Engineer: How does a small helical protein grip a surface where greasy side chains lie among glutamates and exposed backbone groups? That is the problem at this site on acyl-coenzyme A thioesterase 13 from Brassicaceae.

The target sequence is: MFLFILEGLQVIHVGRGIVRCKLTVTHHVLNEDGTLHTAAIGVLMELMGAIAIYSAGGSHTSVDLNYSLYSTAKIQEEIKIEARVVGKRSENLNSAIIEIRREYEEELIATGRLWMSLLKTPFSLNVKHNGVDQVSKL

The starting 64-residue minibinder is: DLAELLNSVIDILKKVAKSGDPSREAIEDVIASVRKVLEEFDIDDEDDRLLIFYILSMAERHLQ

Here is the predicted structure of the unmutated complex.
């Protein structure tokens, strides 16, 4: 699912604590009824929320994701996604709100909030244990 | 520009999704391509490097 989401994804803007993307709904991310899969929305929200939180600084790990669905999207529809950090920056928990809308009508498709925990482990130790052995083979 | 960097990494990862090849050689090619992109963008910012690493971790998790 994650790699299939990337097929239709384009990053439009990244600022400090904000990201805007456009997604064209492709064949690989559909339910049987031809609508954007609920699991794809969840993956999209985690990715966009993490980009926003990382763009404000610090390595983080996801601890909670909540989202609500109000509408859906069909193949070849363009949707826009905005994720932004909300609240005062914390040394523990930081969050982003994610909104997914139709490109042209701006109809709200989904909203979510991602909570991430700041990783306080020294950078060199964290990279070595959490990803260097696995990512170095990528 | 961080948006351009992210789109470049996304383009590399799209090739893996299109091929569907989980081989060691394909994975090594992705790593080499991402390193090349990081060098071409002259990325010195630790936070930007951590973000790219996080995205690669997500990609790896969903390959397995």
């Amino acid at each position: 699912m994650f790699l299939f989401i990337l097929e239709g994804l384009q990053v439009i803007h990244v600022g400090r604590g904000i990201v805007r993307c456009k997604l064209t709904v492709t064949h690989h991310v559909l339910n049987e009824d031809g609508t954007l899969h609920t699991a794809a929305i969840g993956v999209l929200m985690e990715l966009m929320g993490a980009i926003a939180i990382y763009s404000a600084g610090g390595s983080h790990t996801s601890v909670d994701l909540n989202y609500s669905l109000y509408s859906t999207a069909k193949i070849q529809e363009e949707i826009k996604i905005e994720a932004r950090v909300v609240g005062k920056r914390s040394e523990n928990l930081n969050s982003a709100i994610i909104e997914i809308r139709r490109e042209y009508e701006e109809e709200l498709i989904a909203t979510g909030r991602l909570w991430m925990s700041l990783l306080k482990t020294p950078f060199s130790l964290n990279v070595k244990h959490n990803g260097v052995d696995q990512v170095s083979k990528l | 520009d961080l948006a351009e960097l992210l789109n470049s990494v996304i383009d590399i990862l799209k090739k893996v999704a299109k091929s569907g090849d989980p081989s060691r050689e394909a994975i090594e090619d992705v790593i080499a391509s991402v390193r090349k992109v990081l060098e071409e963008f002259d990325i010195d910012d630790e936070d930007d490097r951590l973000l790219i690493f996080y995205i690669l971790s997500m990609a790896e998790r969903h390959l397995q």

Analyst: All the structures and binding outcomes here are computed, not measured. The binder meets the target mainly through helices 1 and 3, while helix 2 reaches the target's C-terminal end. Every change is in the binder, and each round is judged against the incumbent, the best design so far.

Engineer: Would you expect Ala17 to Gly with Ile31 to Met to loosen the binder's hold?

Analyst: No, the predicted hold is about the same, so the starting design stays. On helix 1, losing the alanine methyl leaves only a faint contact with target Leu3. On helix 2, methionine keeps target Val135 and Leu138 but gives up Ser136. Both losses seem affordable.

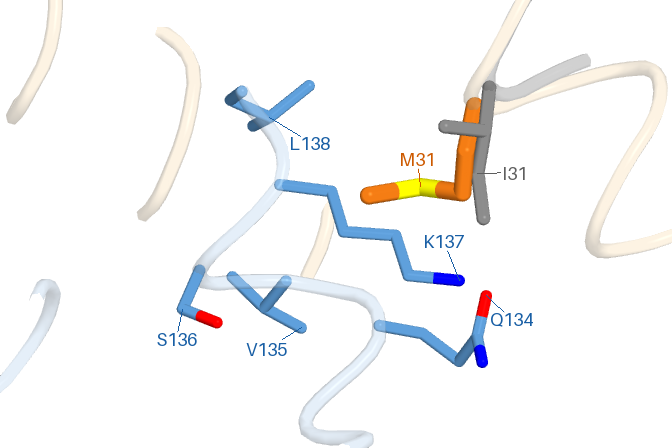
Ile31 to Met beside target Gln134 through Leu138, with the old side chain gray, the new one orange and target residues blue. These views use one predicted model apiece and draw its polar contacts as dashes; the discussion ignores those that don't recur across predictions.

Engineer: How should Arg24 to Glu rank against the incumbent?

Analyst: Level in predicted binding, and it is not kept. This helix 2 arginine has no lasting contact, and glutamate only grazes target Gln134, so the charge reversal is probably too peripheral to matter.

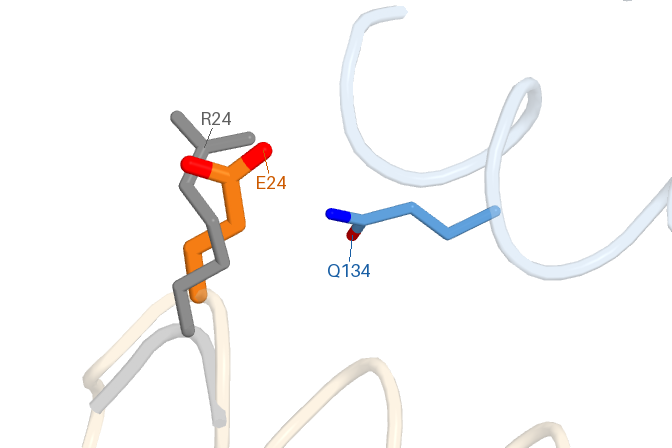
Arg24 to Glu, shown with target Gln134.

Engineer: Does the Ile10 to Tyr variant bind less well?

Analyst: Yes, less well in the prediction, so it is dropped. Isoleucine on helix 1 rests against target Leu6, and tyrosine also reaches target Leu9 and Val11. Elsewhere, the binder gains target Ser59 but loses contacts with Val135, Phe123 and Glu46. The bigger ring may disturb how the other helices sit.

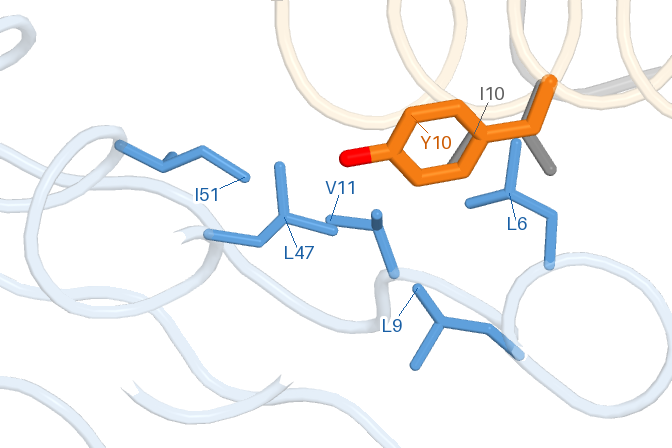
Ile10 to Tyr among target Leu6, Leu9 and Val11.

Engineer: Is Ile31 to Met with Leu50 to Met beneficial, detrimental or neutral?

Analyst: Neutral, as modelled, and neither is kept. Position 31 retains just a trace of contact with target Leu138, while position 50, on helix 3, keeps target Phe123 but leaves target Tyr54. Possibly compensating, binder Tyr54 gains a hydrogen bond to target Glu46, and binder Ile55 meets target Leu47.

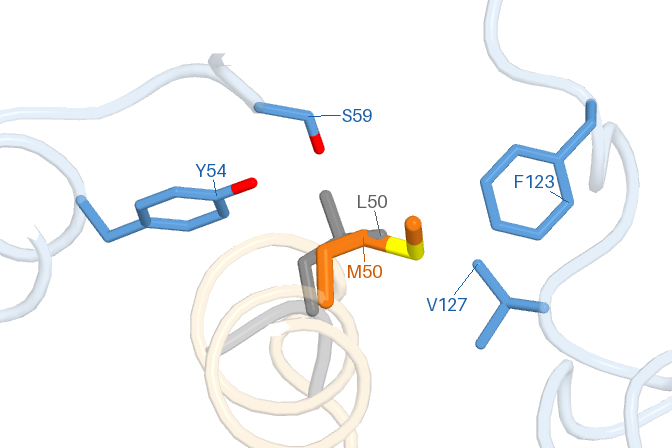
Leu50 to Met near target Tyr54, Ser59 and Phe123.

Engineer: Should Asp47 to Phe with Leu50 to Ile enhance or reduce affinity?

Analyst: The pair is expected to reduce it greatly and is discarded. Asp47, on helix 3, hydrogen-bonds to the backbone of target Gly58. Phenylalanine stays against target Gly57, but its ring cannot make that bond. Ile50 trades target Phe123 for Ser59. The missing bond is a plausible cause, though neither change is isolated.

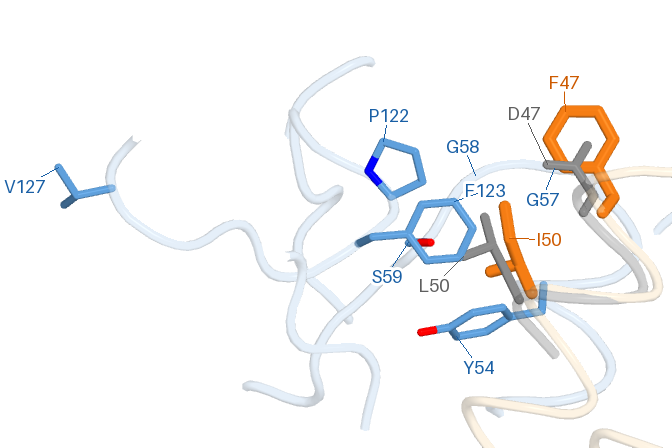
Asp47 to Phe and Leu50 to Ile with target Tyr54, Gly57, Gly58 and Ser59.

Engineer: What does Glu60 to Asp do to complex formation?

Analyst: It is predicted to leave it essentially unaffected, so glutamate stays. The shorter helix 3 acid leaves target Gln134 and Leu138 and hydrogen-bonds to target Asn130. The pose shifts, with binder Phe53 gaining target Leu138 and binder Leu50 losing target Phe123, apparently an even exchange.

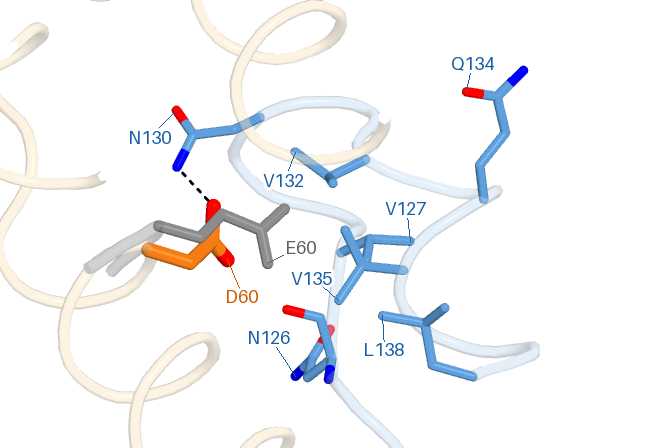
Glu60 to Asp near target Asn130, Gln134 and Leu138.

Engineer: Would Ala3 to Pro with Leu51 to Arg loosen the hold?

Analyst: Yes, the predicted hold loosens severely, and both are rejected. Ala3 on helix 1 skims target Val11 through Val14, and Leu51 on helix 3 nestles against target Ile51 and Tyr54. The variant cannot be placed reliably, so its contacts are unknown. Proline could disturb the helix, or arginine could force charge into a nonpolar patch.

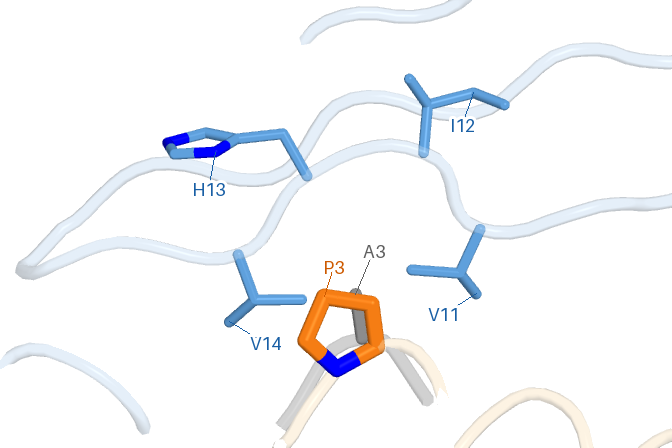
Ala3 to Pro beside target Val11 through Val14.

Engineer: Where does Leu6 to Arg with Leu13 to Met rank?

Analyst: Far below the incumbent in computed binding, so it goes no further. Both leucines lie on helix 1, binder Leu6 against target Val11 and Ile51, and binder Leu13 against target Leu6. No dependable arrangement emerges for the variant. Burying arginine's charge would be costly, but methionine may share the blame.

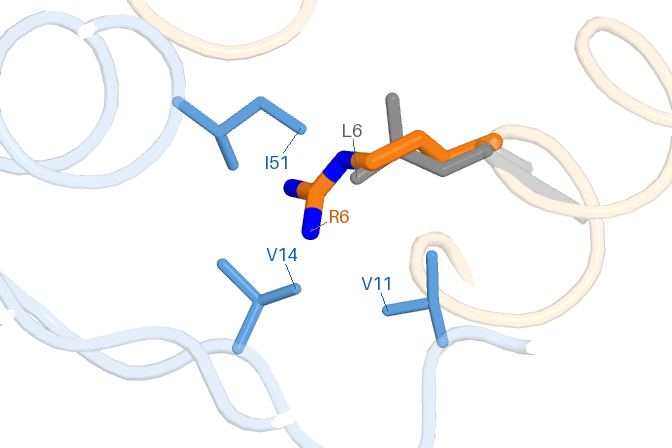
Leu6 to Arg, with the variant laid onto the earlier design's pose, near target Val11, Val14 and Ile51.

Engineer: Does Leu2 to Met with Tyr54 to Trp bind less well than the incumbent?

Analyst: No, it is predicted to bind better, and it becomes the incumbent. Met2 on helix 1 keeps leucine's contact with target Val14. On helix 3, tryptophan retains target Ala50 and Tyr54, gives up Met116, and adds Glu46 and Leu47. The pose shifts: binder Met58 cedes those last two residues, binder Arg35 reaches target Leu138, and binder Leu50 trades target Phe123 for Ser59. The broader indole may cover this helical surface better, though the credit belongs to the pair.

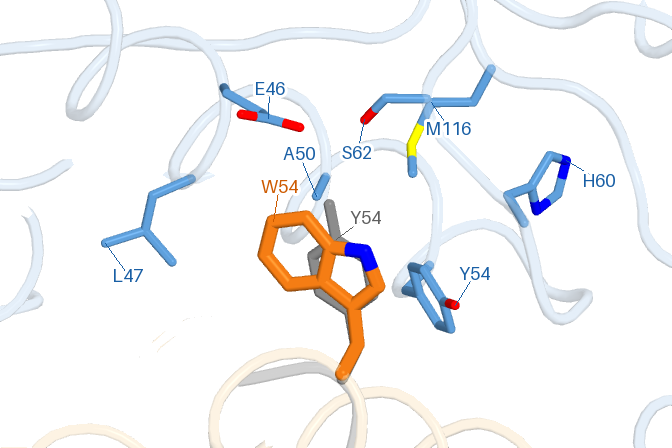
Binder Tyr54 to Trp among target Glu46, Leu47, Ala50, Tyr54 and Met116.

Engineer: Which label fits Glu28 to Leu with Leu63 to Lys: beneficial, detrimental or neutral?

Analyst: Neutral by prediction, and neither carries forward. Position 28 on helix 2 has no stable partner either way. Lysine, near the end of helix 3, loses leucine's contact with target Leu3, perhaps offset by binder Met58 picking up target Val43, Glu46 and Leu47.

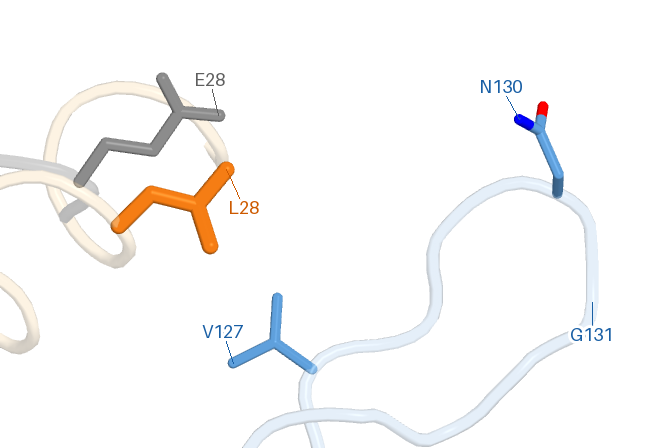
Glu28 to Leu with target Val127, Asn130 and Gly131.

Engineer: Is Leu6 to Pro likely to enhance or reduce affinity?

Analyst: It is expected to reduce it sharply, so leucine stays. The variant has no trustworthy placement. Proline removes the side chain that fits against target Val11 and Ile51, and it lacks the amide hydrogen a helix relies on. Since the arginine variant also fares badly, losing that nonpolar fit may be the common cause.

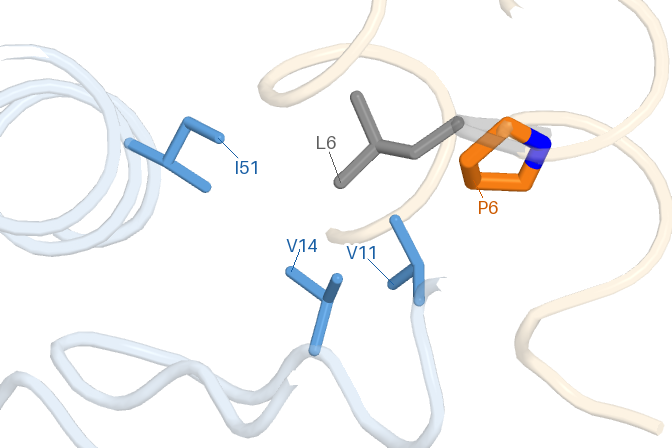
Binder Leu6 to Pro near target Val11, Val14 and Ile51.

Engineer: How does Leu13 to Val with Leu38 to Tyr affect complex formation?

Analyst: Formation is predicted to be strongly disfavoured, and the incumbent stands. Val13 keeps target Leu6 and adds Leu3, while Tyr38 on helix 2 firms up a marginal contact with target Leu138. However, binder Leu50 loses target Pro122, and binder Leu63 loses target Leu3. These exchanges do not readily explain so large a drop.

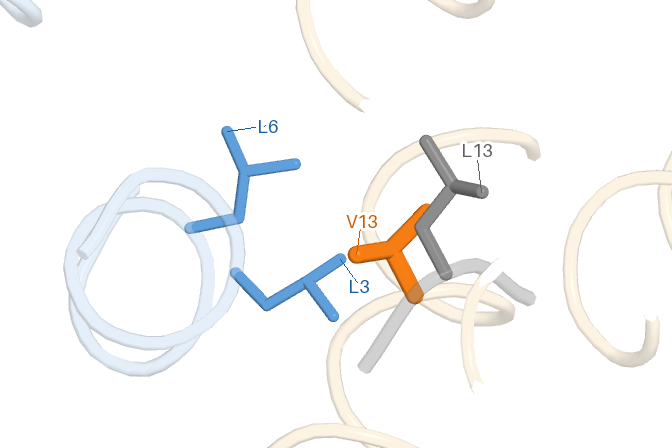
Leu13 to Val beside target Leu3 and Leu6.

Engineer: Would you expect a looser hold from Glu60 to His with Leu63 to Phe?

Analyst: No, the modelled hold is much the same, and neither is adopted. In the incumbent, Glu60 hydrogen-bonds to target His129, whereas histidine finds no regular partner. Phenylalanine takes over leucine's contact with target Leu3, and binder Ile31 gains target Leu138. That hydrogen bond seems dispensable here.

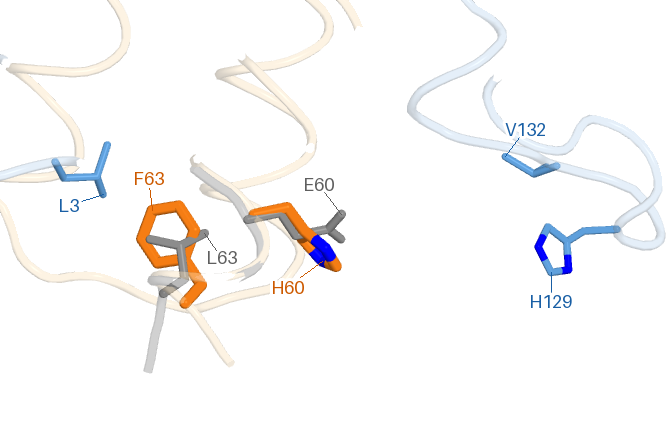
Glu60 to His and Leu63 to Phe with target Leu3, His129 and Val132.

Engineer: How does Leu13 to Met with Leu38 to Arg rank?

Analyst: Far below the incumbent in predicted binding, so both leucines stay. Met13 keeps target Leu6 and adds Phe2, Arg38 loses a glancing contact with target Leu138, and binder Met58 gains target Val43, Glu46 and Leu47. The contacts leave the drop unexplained. One or both leucines might support the binder's own fold.

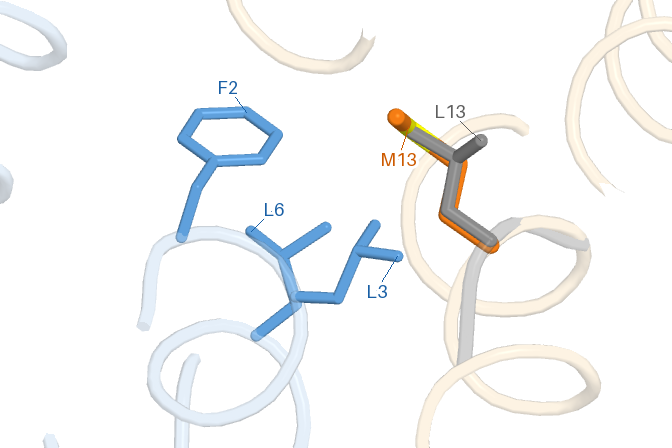
Leu13 to Met beside target Phe2, Leu3 and Leu6.

Engineer: Does the Lys14 to Arg variant bind less well?

Analyst: No, about as well in the prediction, leaving the incumbent in place. Lysine on helix 1 lies against target Leu6 and Glu7. Arginine still lies along Glu7 and hydrogen-bonds to the backbone of target Leu6, Glu7 and Leu9. Those bonds may only repay the cost of displacing water.

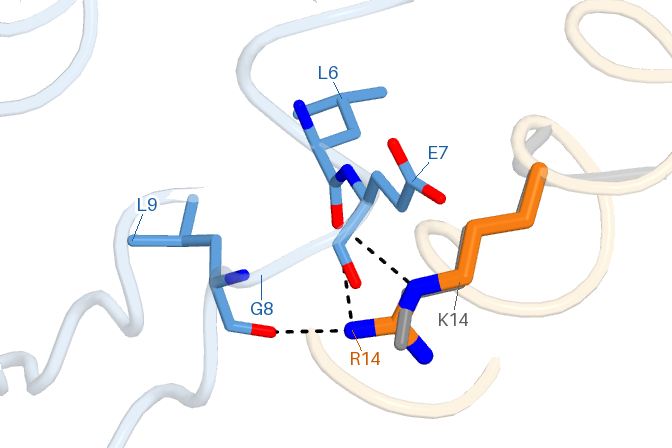
Lys14 to Arg alongside target Leu6 through Leu9.

Engineer: Choose a label for Lys14 to Arg with Phe53 to Arg: beneficial, detrimental or neutral.

Analyst: Beneficial, as computed, and both enter the incumbent. Arg14 makes the same backbone bonds as before. On helix 3, Phe53 touches target Leu125 and Val135. Arginine instead lies along target Val135, Ser136 and Leu138, hydrogen-bonding to the backbone of the latter two. Because Arg14 alone is neutral, the gain points to Arg53, at least alongside Arg14. Its guanidinium group probably suits exposed backbone oxygens, to which a phenyl ring offers no such bond.

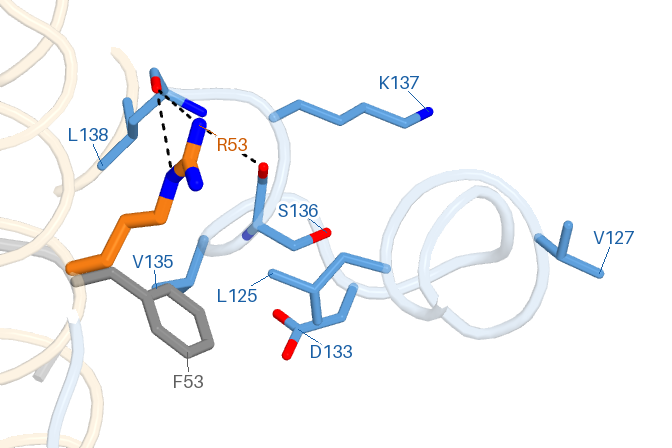
Phe53 to Arg near target Leu125, Val135, Ser136 and Leu138.

Engineer: Should Leu50 to Ile with Arg53 to Tyr raise or lower affinity?

Analyst: It is expected to lower it, so neither is kept. Ile50 preserves the contacts with target Tyr54 and Ser59. Tyr53 keeps only target Leu138 and loses the backbone bonds, while binder Ile31 parts from target Gln134 and Val135. Losing arginine looks the likelier cause, although isoleucine, less comfortable in a helix, could contribute.

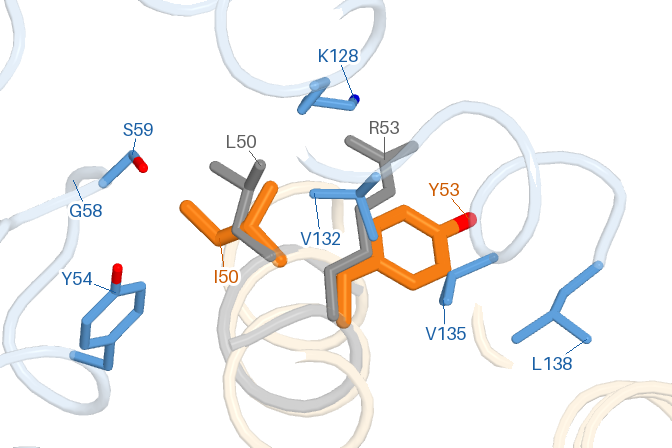
Arg53 to Tyr and Leu50 to Ile with target Tyr54, Ser59, Val135 and Leu138.

Engineer: What is the outlook for complex formation with Ile31 to Phe and Asp47 to Leu?

Analyst: It is predicted to be disfavoured, and the pair is set aside. Phe31 keeps target Gln134 but loses Val135 and Leu138, and binder Arg53 no longer rests against target Ser136. Binder Leu47 touches target Tyr54, Gly57 and Gly58, but without aspartate's backbone bond. As with phenylalanine there, nonpolar contact may be a poor substitute, though either change could be responsible.

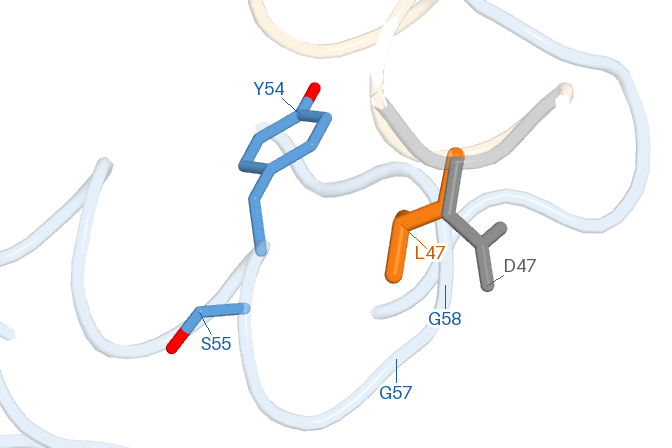
Asp47 to Leu beside target Tyr54, Gly57 and Gly58.

Engineer: Would His62 to Ala loosen the hold?

Analyst: No, it is predicted to tighten it, making this the incumbent. Histidine, late in helix 3, leans on target Phe2, whereas alanine meets target Leu3. That swap alone hardly explains the gain. A small, helix-favouring side chain may suit this greasy patch better than a polar ring.

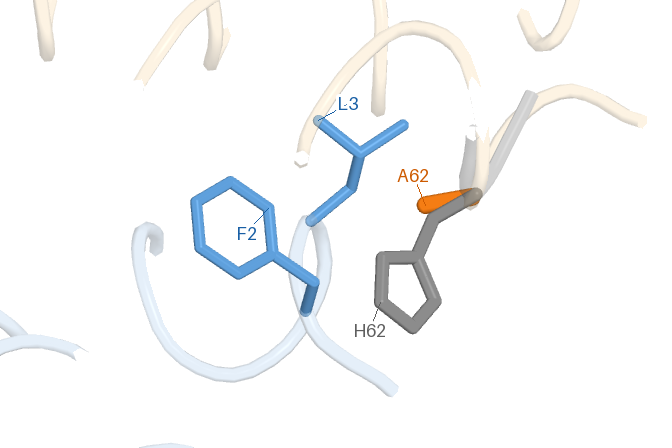
His62 to Ala beside target Phe2 and Leu3.

Engineer: Which design is best overall?

Analyst: The one carrying Leu2 to Met, Lys14 to Arg, Phe53 to Arg, Tyr54 to Trp and His62 to Ala. It is predicted to bind far better than the start, with a confidently modelled interface.

Its sequence is: DMAELLNSVIDILRKVAKSGDPSREAIEDVIASVRKVLEEFDIDDEDDRLLIRWILSMAERALQ

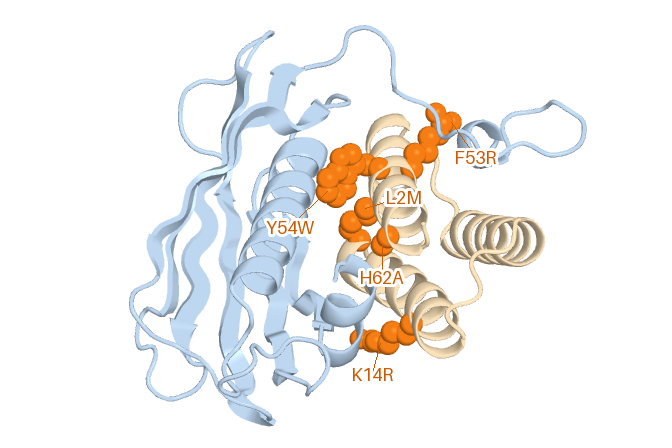
The whole final complex, with the target pale blue, the binder pale orange and side chains that differ from the start as orange spheres.

Engineer: So what does this target want from a binder?

Analyst: The predictions favour a nonpolar centre bordered by hydrogen bonds to the target's backbone. On helix 1, that means aliphatic side chains at binder positions 6, 10 and 13, covering target Leu6, Leu9, Val11 and Ile51. On helix 3, binder Leu50, Leu51 and a broad aromatic, Trp54, gather around target Tyr54, while a small residue at 62 sits by target Leu3.

Around that centre, they favour binder Arg53 bonding to the target's C-terminal backbone, and probably binder Asp47 bonding to target Gly58. Binder Asn7 and Arg14 also bond to the target's backbone, although Arg14 brings no predicted gain alone. Binder positions 24, 28, 60 and 63 tolerate the replacements tried.

The predictions argue against proline at binder position 6 and tyrosine at 10. With less certainty, since the changes come in pairs, they also discourage charge at 6 or 51, nonpolar replacements for Asp47, and changing Leu13 and Leu38 together. Extra local contacts do not by themselves improve predicted binding, so each change is best judged by what happens across the whole interface.